How does a small protein get a grip on a surface where greasy side chains lie among charged ones and strands of backbone? It has to cover the nonpolar patches while leaving the polar groups with partners. That was the problem posed to a nanobody by this site on a DUF7064 domain-containing protein from Gammaproteobacteria. Nothing was measured in the lab: all structures and binding outcomes were computed, and are only predictions.

The target sequence: MGDQSWDIDGHGWRDHSWGPRYWTNIYYYRLFVANFGDDRGLMMLKRIDREGNTHRRGVLMVDNQYEQIVDMDVFTEWDDKKEPVSVQLGIRTENRKVRINGTILTVAPLRNHREINGETLECRIVEAFTEWTWDDGRPGIGITEYIEFLEDGEPVGYPL

The starting nanobody: QVKLQESGGGLVQPGGSLRLSCASSVPLEVFLAMGWYRQAPGKQRELVAGIDLFEDTNYADSVKGRFTISRDDAKNTVFLQMNSLTTEDTAVYYCNALQIFGLRSVEYWGQGTQVTVSS

Modelled complex:
């Protein structure tokens, strides 16, 4: 049972037991994961919970050293179906400010139903391969994930 | 590089308590989720408790109300407080963390710590 890793093919890594058990208090949610070769990386999340509180967490890796993200800006470009097509990330750590851009290579979103406080609600899940670019031009690869409930057929996190 | 180090296991009488610790060599924010698994002889490894980056928790039914998982980001450490132990809690307990890296998910495991509950 040692170290386990899988290449992401868009569908397989979600079969691990961690994901669905931890989504119970989400109104909408944004996940951004990027690696730029072996020595730079990004993981950052923005969650609005069902009480309306914003939670922001993230880490930047530069020269194989982790830096906690102290401020983040997420600017999403949306298509006419209100699905994300690109994103600009503004990231600040104690040491630096970095802009990172993503081109979101979306397949059709998944629709799912969740029971919250006895009510069945519909949510939309976008999980997409993403081509990333660090502001110095260095390319990266990773994932974006946009999860939100629908109200009157509309994503609650649009346009944020 | 990433290392998870468990401590706090040992021998305890039924009804007793233990607190397990899992120290991480990196900030806990690197991981989407962390948790504790256990494996008794001849049985499959099973999830005991999990905690995610937003501090939402999940517990196996057999430990609800007796075990509490928590995290201390300043100390890069996850804890499992185990109360009201029974002989059925005897197992090797493993710390686990999930990281998403590029296009891959990676699980990290500690070496395990033995918990033995016996009269």
């Amino acid at each position: 049972m040692g170290d386990q890793s899988w290449d992401i093919d868009g569908h397989g890594w979600r079969d691990h037991s961690w994901g669905p058990r931890y989504w119970t208090n989400i109104y909408y949610y944004r996940l951004f994961v990027a690696n730029f070769g072996d020595d730079r990386g990004l993981m950052m999340l923005k969650r609005i919970d069902r009480e309306g509180n914003t939670h922001r967490r993230g880490v930047l890796m530069v020269d194989n050293q982790y830096e906690q993200i102290v401020d983040m800006d997420v600017f999403t470009e949306w298509d006419d179906k209100k699905e994300p097509v690109s994103v600009q990330l503004g990231i600040r750590t104690e040491n630096r400010k970095v802009r990172i851009n993503g081109t979101i290579l979306t397949v059709a979103p998944l629709r799912n139903h969740r029971e919250i406080n006895g009510e069945t609600l519909e949510c939309r899940i976008v999980e997409a391969f993403t081509e990333w670019t660090w502001d110095d031009g260095r390319p990266g690869i990773g994932i974006t994930e946009y999860i939100e409930f629908l109200e009157d057929g509309e994503p609650v996190g649009y346009p944020l | 590089q990433v290392k998870l180090q468990e401590s706090g296991g040992g021998l305890v009488q039924p009804g007793g308590s233990l607190r397990l610790s899992c120290a991480s060599s990196v900030p806990l924010e690197v991981f989407l989720a962390m948790g504790w698994y256990r494996q008794a002889p001849g049985k499959q490894r099973e999830l005991v408790a999990g905690i995610d980056l937003f501090e939402d928790t999940n517990y196996a039914d057999s430990v609800k109300g007796r075990f509490t998982i928590s995290r201390d980001d300043a100390k890069n450490t996850v804890f499992l407080q185990m109360n009201s132990l029974t002989t059925e809690d005897t197992a090797v307990y493993y710390c686990n963390a999930l990281q998403i890296f590029g296009l891959r998910s990676v699980e990290y495991w500690g070496q395990g710590t033995q918990v033995t509950v016996s009269s």

Residues are numbered sequentially along each chain, without an antibody numbering scheme. In the starting model, the binder's CDR1 loop lay against target V59 and Y66, CDR2 met L45 and R47, and CDR3 formed backbone hydrogen bonds to Q4, W6 and I8. Each round changed the parent sequence, meaning the best design so far, and was compared with it.

The first round combined V30L and F31R in CDR1, and the modelled interaction got much weaker. Binder V30 had rested against target V59 and Y66, while F31 only grazed M43. The variant could not be placed reliably, so its contacts offered no explanation. Extra bulk or a new charge beside a nonpolar patch may have been responsible. Both changes were dropped.

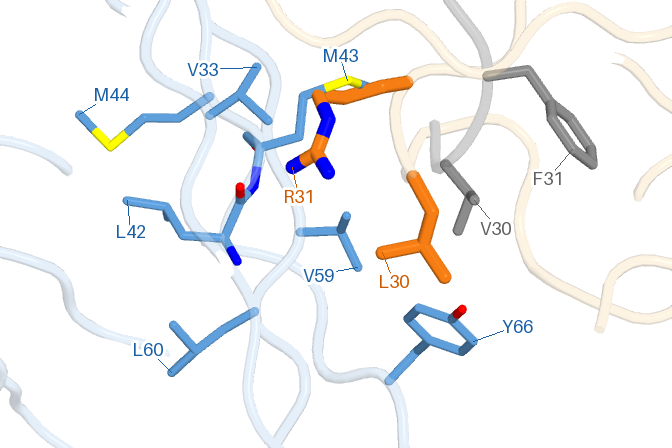
V30L and F31R are laid onto the earlier pose near target M43, V59 and Y66, with old side chains gray, new ones orange and target residues blue. Only one of the repeated predictions is pictured each time, with dashes for its possible hydrogen bonds; some don't hold up in repeat predictions, and the text doesn't count them.

Next came D56Y in CDR2, which left the predicted stability about the same. The aspartate had formed a salt bridge with target R47, whereas the tyrosine lay against W18, R21 and Y22. An ion pair seemed to have been traded for ring contacts of similar worth, and the parent sequence stayed.

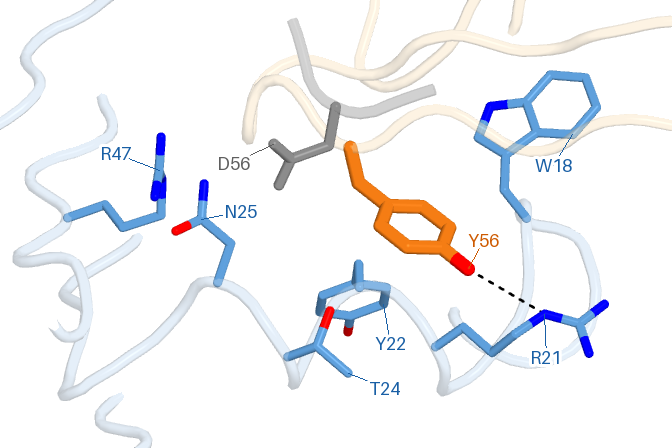
D56Y is shown with target W18, R21, Y22 and R47.

E107G, in CDR3, was computed to be unfavorable. The glutamate's backbone had hydrogen-bonded to that of target Q4, but glycine only brushed D3, Q4 and S5. Binder L103 also lost its backbone bond to target I8. Glycine can make such bonds, so its flexibility probably loosened the whole paired stretch. It was discarded.

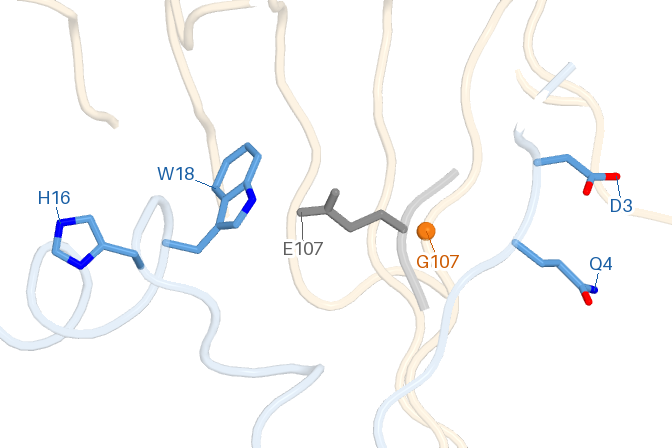
E107G is shown with target D3, Q4, H16 and W18.

With I100V in CDR3, the modelled interaction held level. Valine, one carbon smaller, still reached target W13 and V33, suggesting that the extra carbon was dispensable. Elsewhere a few contacts formed and the salt bridge from binder D56 to target R47 disappeared. Isoleucine remained.

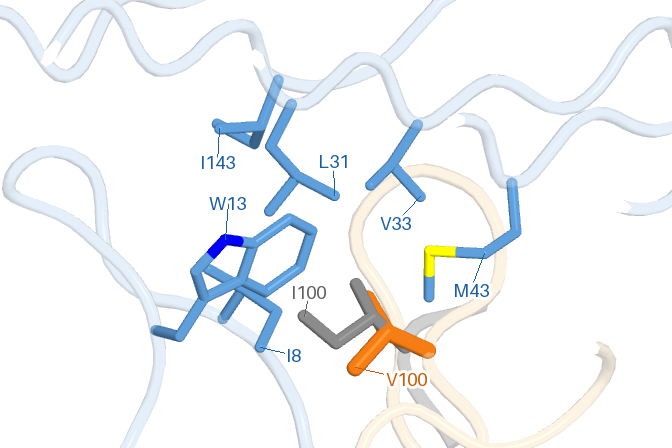
I100V is shown with target I8, W13, V33 and I143.

The following round paired F54L in CDR2 with L103F in CDR3, and it outperformed the parent sequence in silico. At 54, leucine kept the ring's contacts with target L45 and H55, added R56 and R57, and made a hydrogen bond involving backbone with R47. At 103, phenylalanine retained target F129, I141 and G142 and reached I143, while a backbone bond to I8 gave way to one with N35. Either change could have supplied the gain, and both entered the parent sequence.

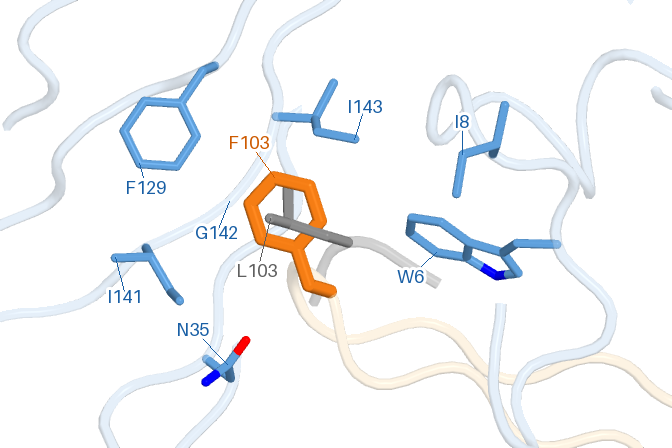
L103F is shown with target I8, N35, F129, I141, G142 and I143.

M34V in CDR1 made no appreciable difference to predicted binding. Methionine had only skimmed target W18, and valine made no lasting contact, so there was apparently little at stake. The change was not kept.

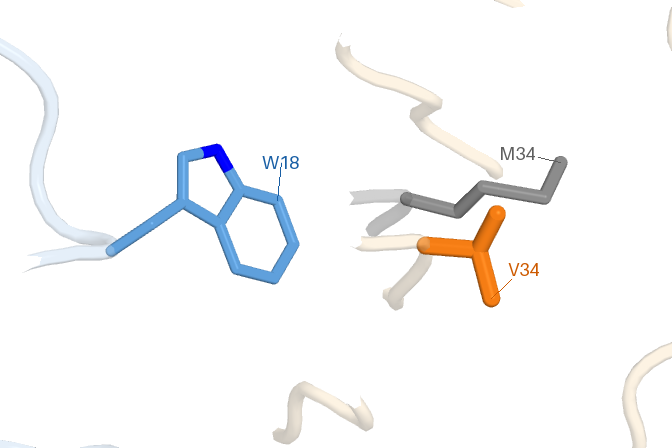
M34V is shown with target W18.

F103I was predicted to stabilize the complex. Isoleucine kept target F129 and G142, gave up I141, I143 and the bond to N35, and restored the backbone pairing with I8. A compact, beta-branched side chain favors extended backbone, which may have mattered more than the ring's reach. The pose also shifted, bringing binder V26 and P27 against target Y66 and E29 against V59, so the benefit need not have been local. This became the parent sequence.

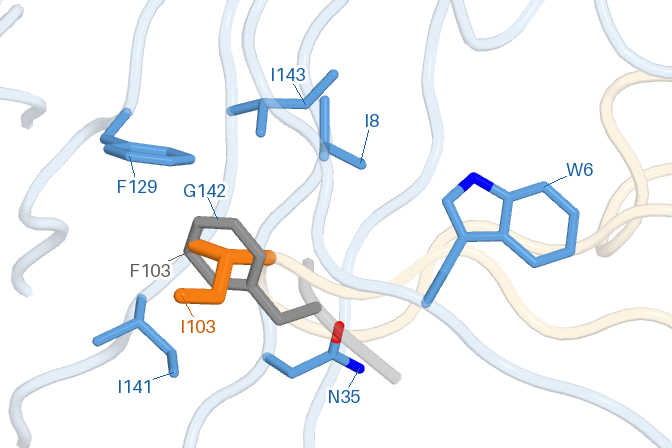
F103I is shown with target I8, N35, F129, G142 and I143.

When I100M and Y108M were made together in CDR3, the design underperformed in silico. Binder I100 had by then nestled among target I8, W13, V33 and I143, and methionine retained only V33. At 108, the tyrosine's contact with target D3 vanished. Either loss might have contributed, and neither change was carried forward.

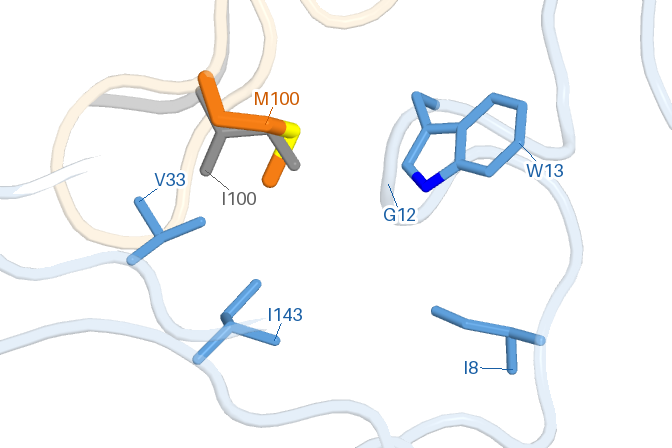
I100M is shown with target I8, W13, V33 and I143.

L32Y in CDR1, together with D52N in CDR2, was predicted to destabilize the complex. Tyrosine kept the leucine's contacts with target W13 and M43, added W23, L31 and L45, and hydrogen-bonded to Y29. Asparagine met target W23, where aspartate had had no steady partner. These gains did not explain the result, although binder L53 lost its backbone bond to target R57, perhaps a sign that CDR2 had been nudged aside. The pair was rejected.

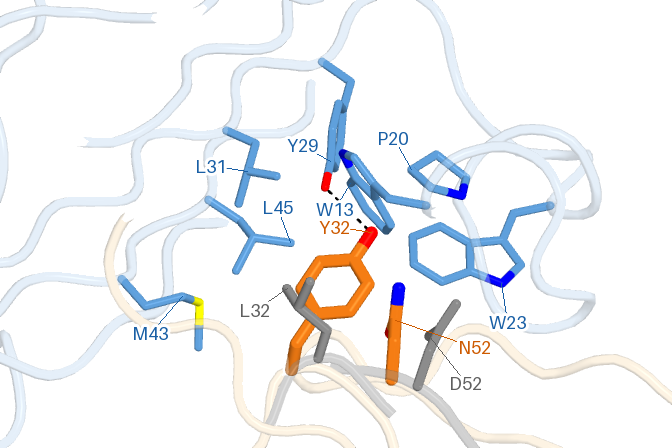
L32Y and D52N are shown with target W13, W23, Y29, L31, M43 and L45.

For V26M in CDR1, the computed effect was neutral. Methionine leaned on target Y66 as valine had, and the gains and losses around it appeared to cancel. The parent sequence stood.

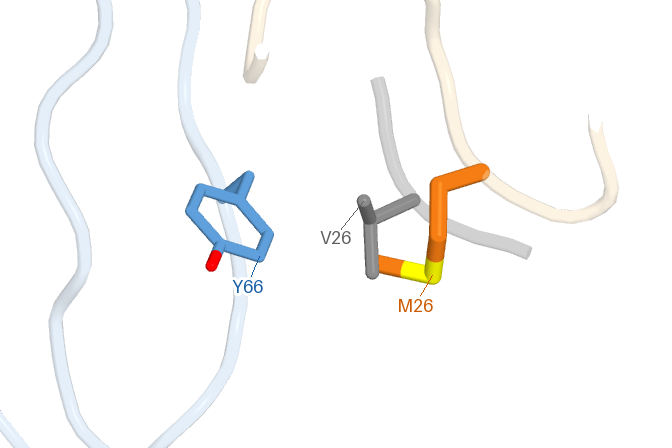
V26M is shown with target Y66.

A33L, in the same loop, neither strengthened nor weakened the modelled interaction noticeably. Alanine had touched target W18, and the longer leucine touched Y22 instead. One aromatic neighbor seemed as good as the other, and alanine stayed.

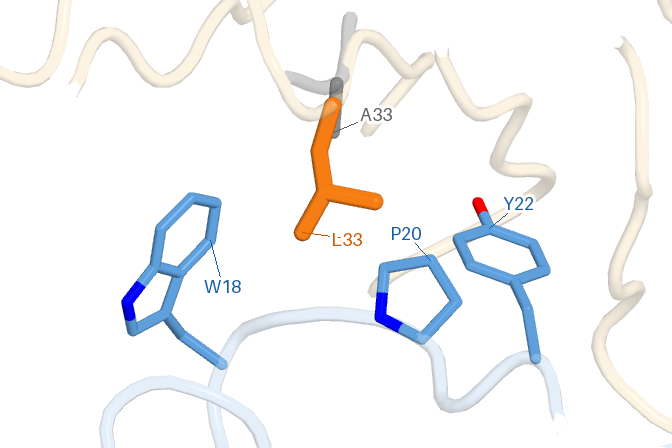
A33L is shown with target W18, P20 and Y22.

I100L performed on a par with the parent sequence in silico and was not adopted. Of the isoleucine's partners, target I8, W13, V33 and I143, leucine kept only V33. Methionine had lost the same contacts, so that loss alone probably did not explain the earlier result for I100M with Y108M.

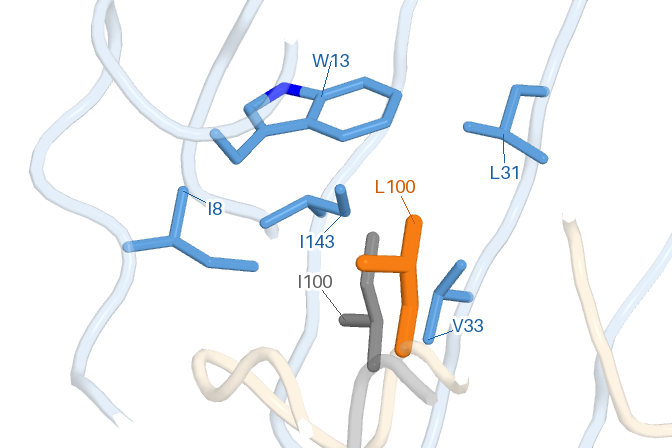
I100L is shown with target I8, W13, V33 and I143.

Combining I100L with R104N in CDR3 left predicted binding essentially unchanged. This time leucine reached target W13 as well as V33. The arginine had made only glancing contact with target W6, D7 and I8, and asparagine held nothing steadily, suggesting that the positive charge was contributing little. Neither change was retained.

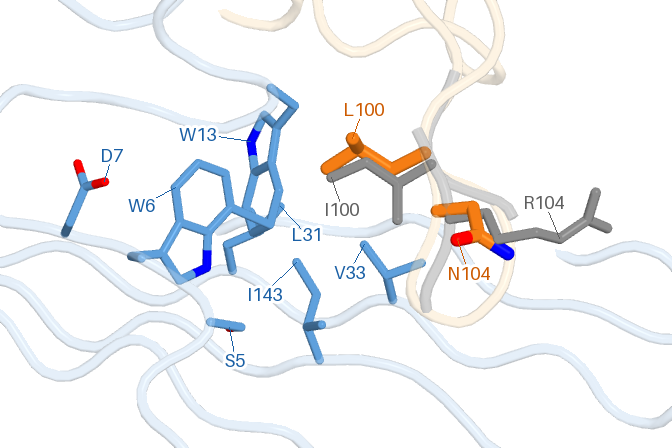
I100L and R104N are shown with target W6, D7, W13 and V33.

With S105Y in CDR3, the modelled interaction got stronger. Serine had touched target W6 and paired with its backbone. Tyrosine preserved both interactions and extended to I8 and W13, while binder P27 picked up target V59. The ring plausibly covered nonpolar surface that serine was too small to reach, without disturbing the strand pairing. It joined the parent sequence.

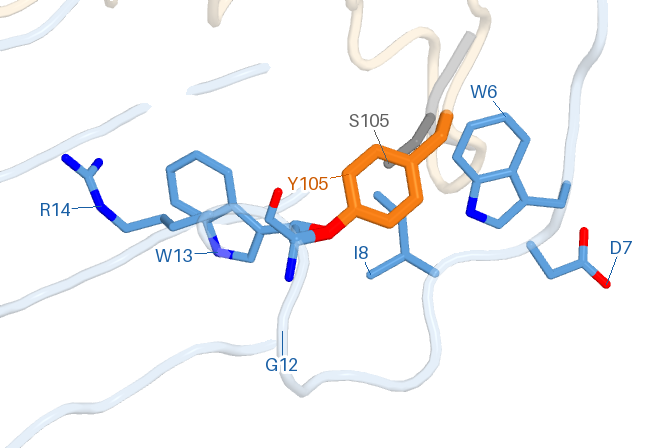
S105Y is shown with target W6, I8 and W13.

L53Y and N58D, both in CDR2, were together computed to be roughly neutral. Tyrosine kept the leucine's contacts with target M43 and L45 and its backbone bond to R57. It also reached W13 and L31 and hydrogen-bonded to R14 and Y29. Aspartate, however, lost the asparagine's hydrogen bond to the backbone of target W18. A gain may have offset a loss, or both may have mattered little. The parent sequence was kept.

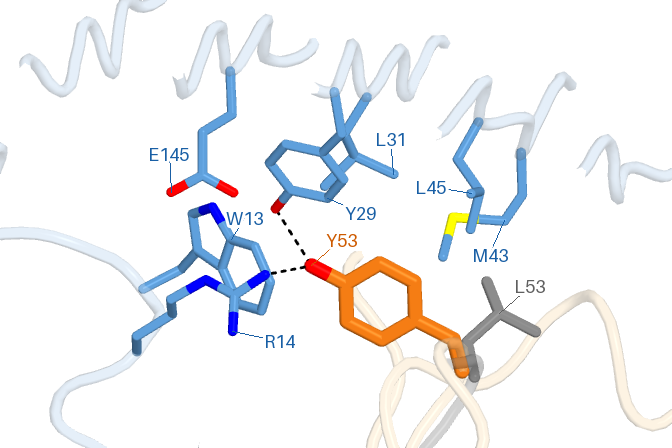
L53Y is shown with target W13, R14, Y29, L31, M43 and L45.

The best design overall therefore carried F54L, L103I (by way of phenylalanine) and S105Y. It far outperformed the starting nanobody in silico, and its interface was predicted with confidence.

Its sequence: QVKLQESGGGLVQPGGSLRLSCASSVPLEVFLAMGWYRQAPGKQRELVAGIDLLEDTNYADSVKGRFTISRDDAKNTVFLQMNSLTTEDTAVYYCNALQIFGIRYVEYWGQGTQVTVSS

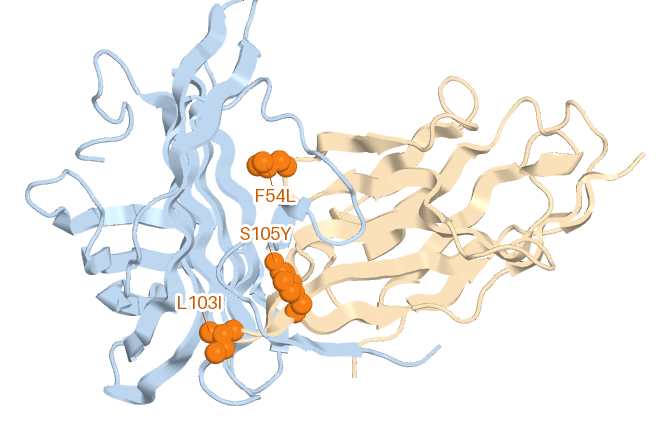
The final complex is shown with the target pale blue, the binder pale orange and the side chains that differ from the start as orange spheres.

So what did this target want? Above all, the predictions favored a CDR3 that paired its backbone with the target's, through binder positions 103, 105 and 107 opposite I8, W6 and Q4. They preferred isoleucine to phenylalanine at 103, beside target F129 and G142, and an aromatic tyrosine to serine at 105, against W6, I8 and W13. Binder position 100, near target V33, accepted any of the branched aliphatic side chains.

Around that core, the favored design set small nonpolar residues at binder positions 26, 27 and 30 against the target's V59 and Y66 patch. Its leucines at 32, 53 and 54 covered the area around target M43 and L45, though the one at 54 was never assessed alone. Binder E55 and D73 supplied salt bridges to target R57.

The predictions argued against glycine at binder position 107 and, only as pairs, against L32Y with D52N, I100M with Y108M, and especially V30L with F31R. Extra contacts alone were no guarantee of a predicted gain. The clearest computed benefits came where a side chain fitted nonpolar surface while the backbone pairing was preserved or restored.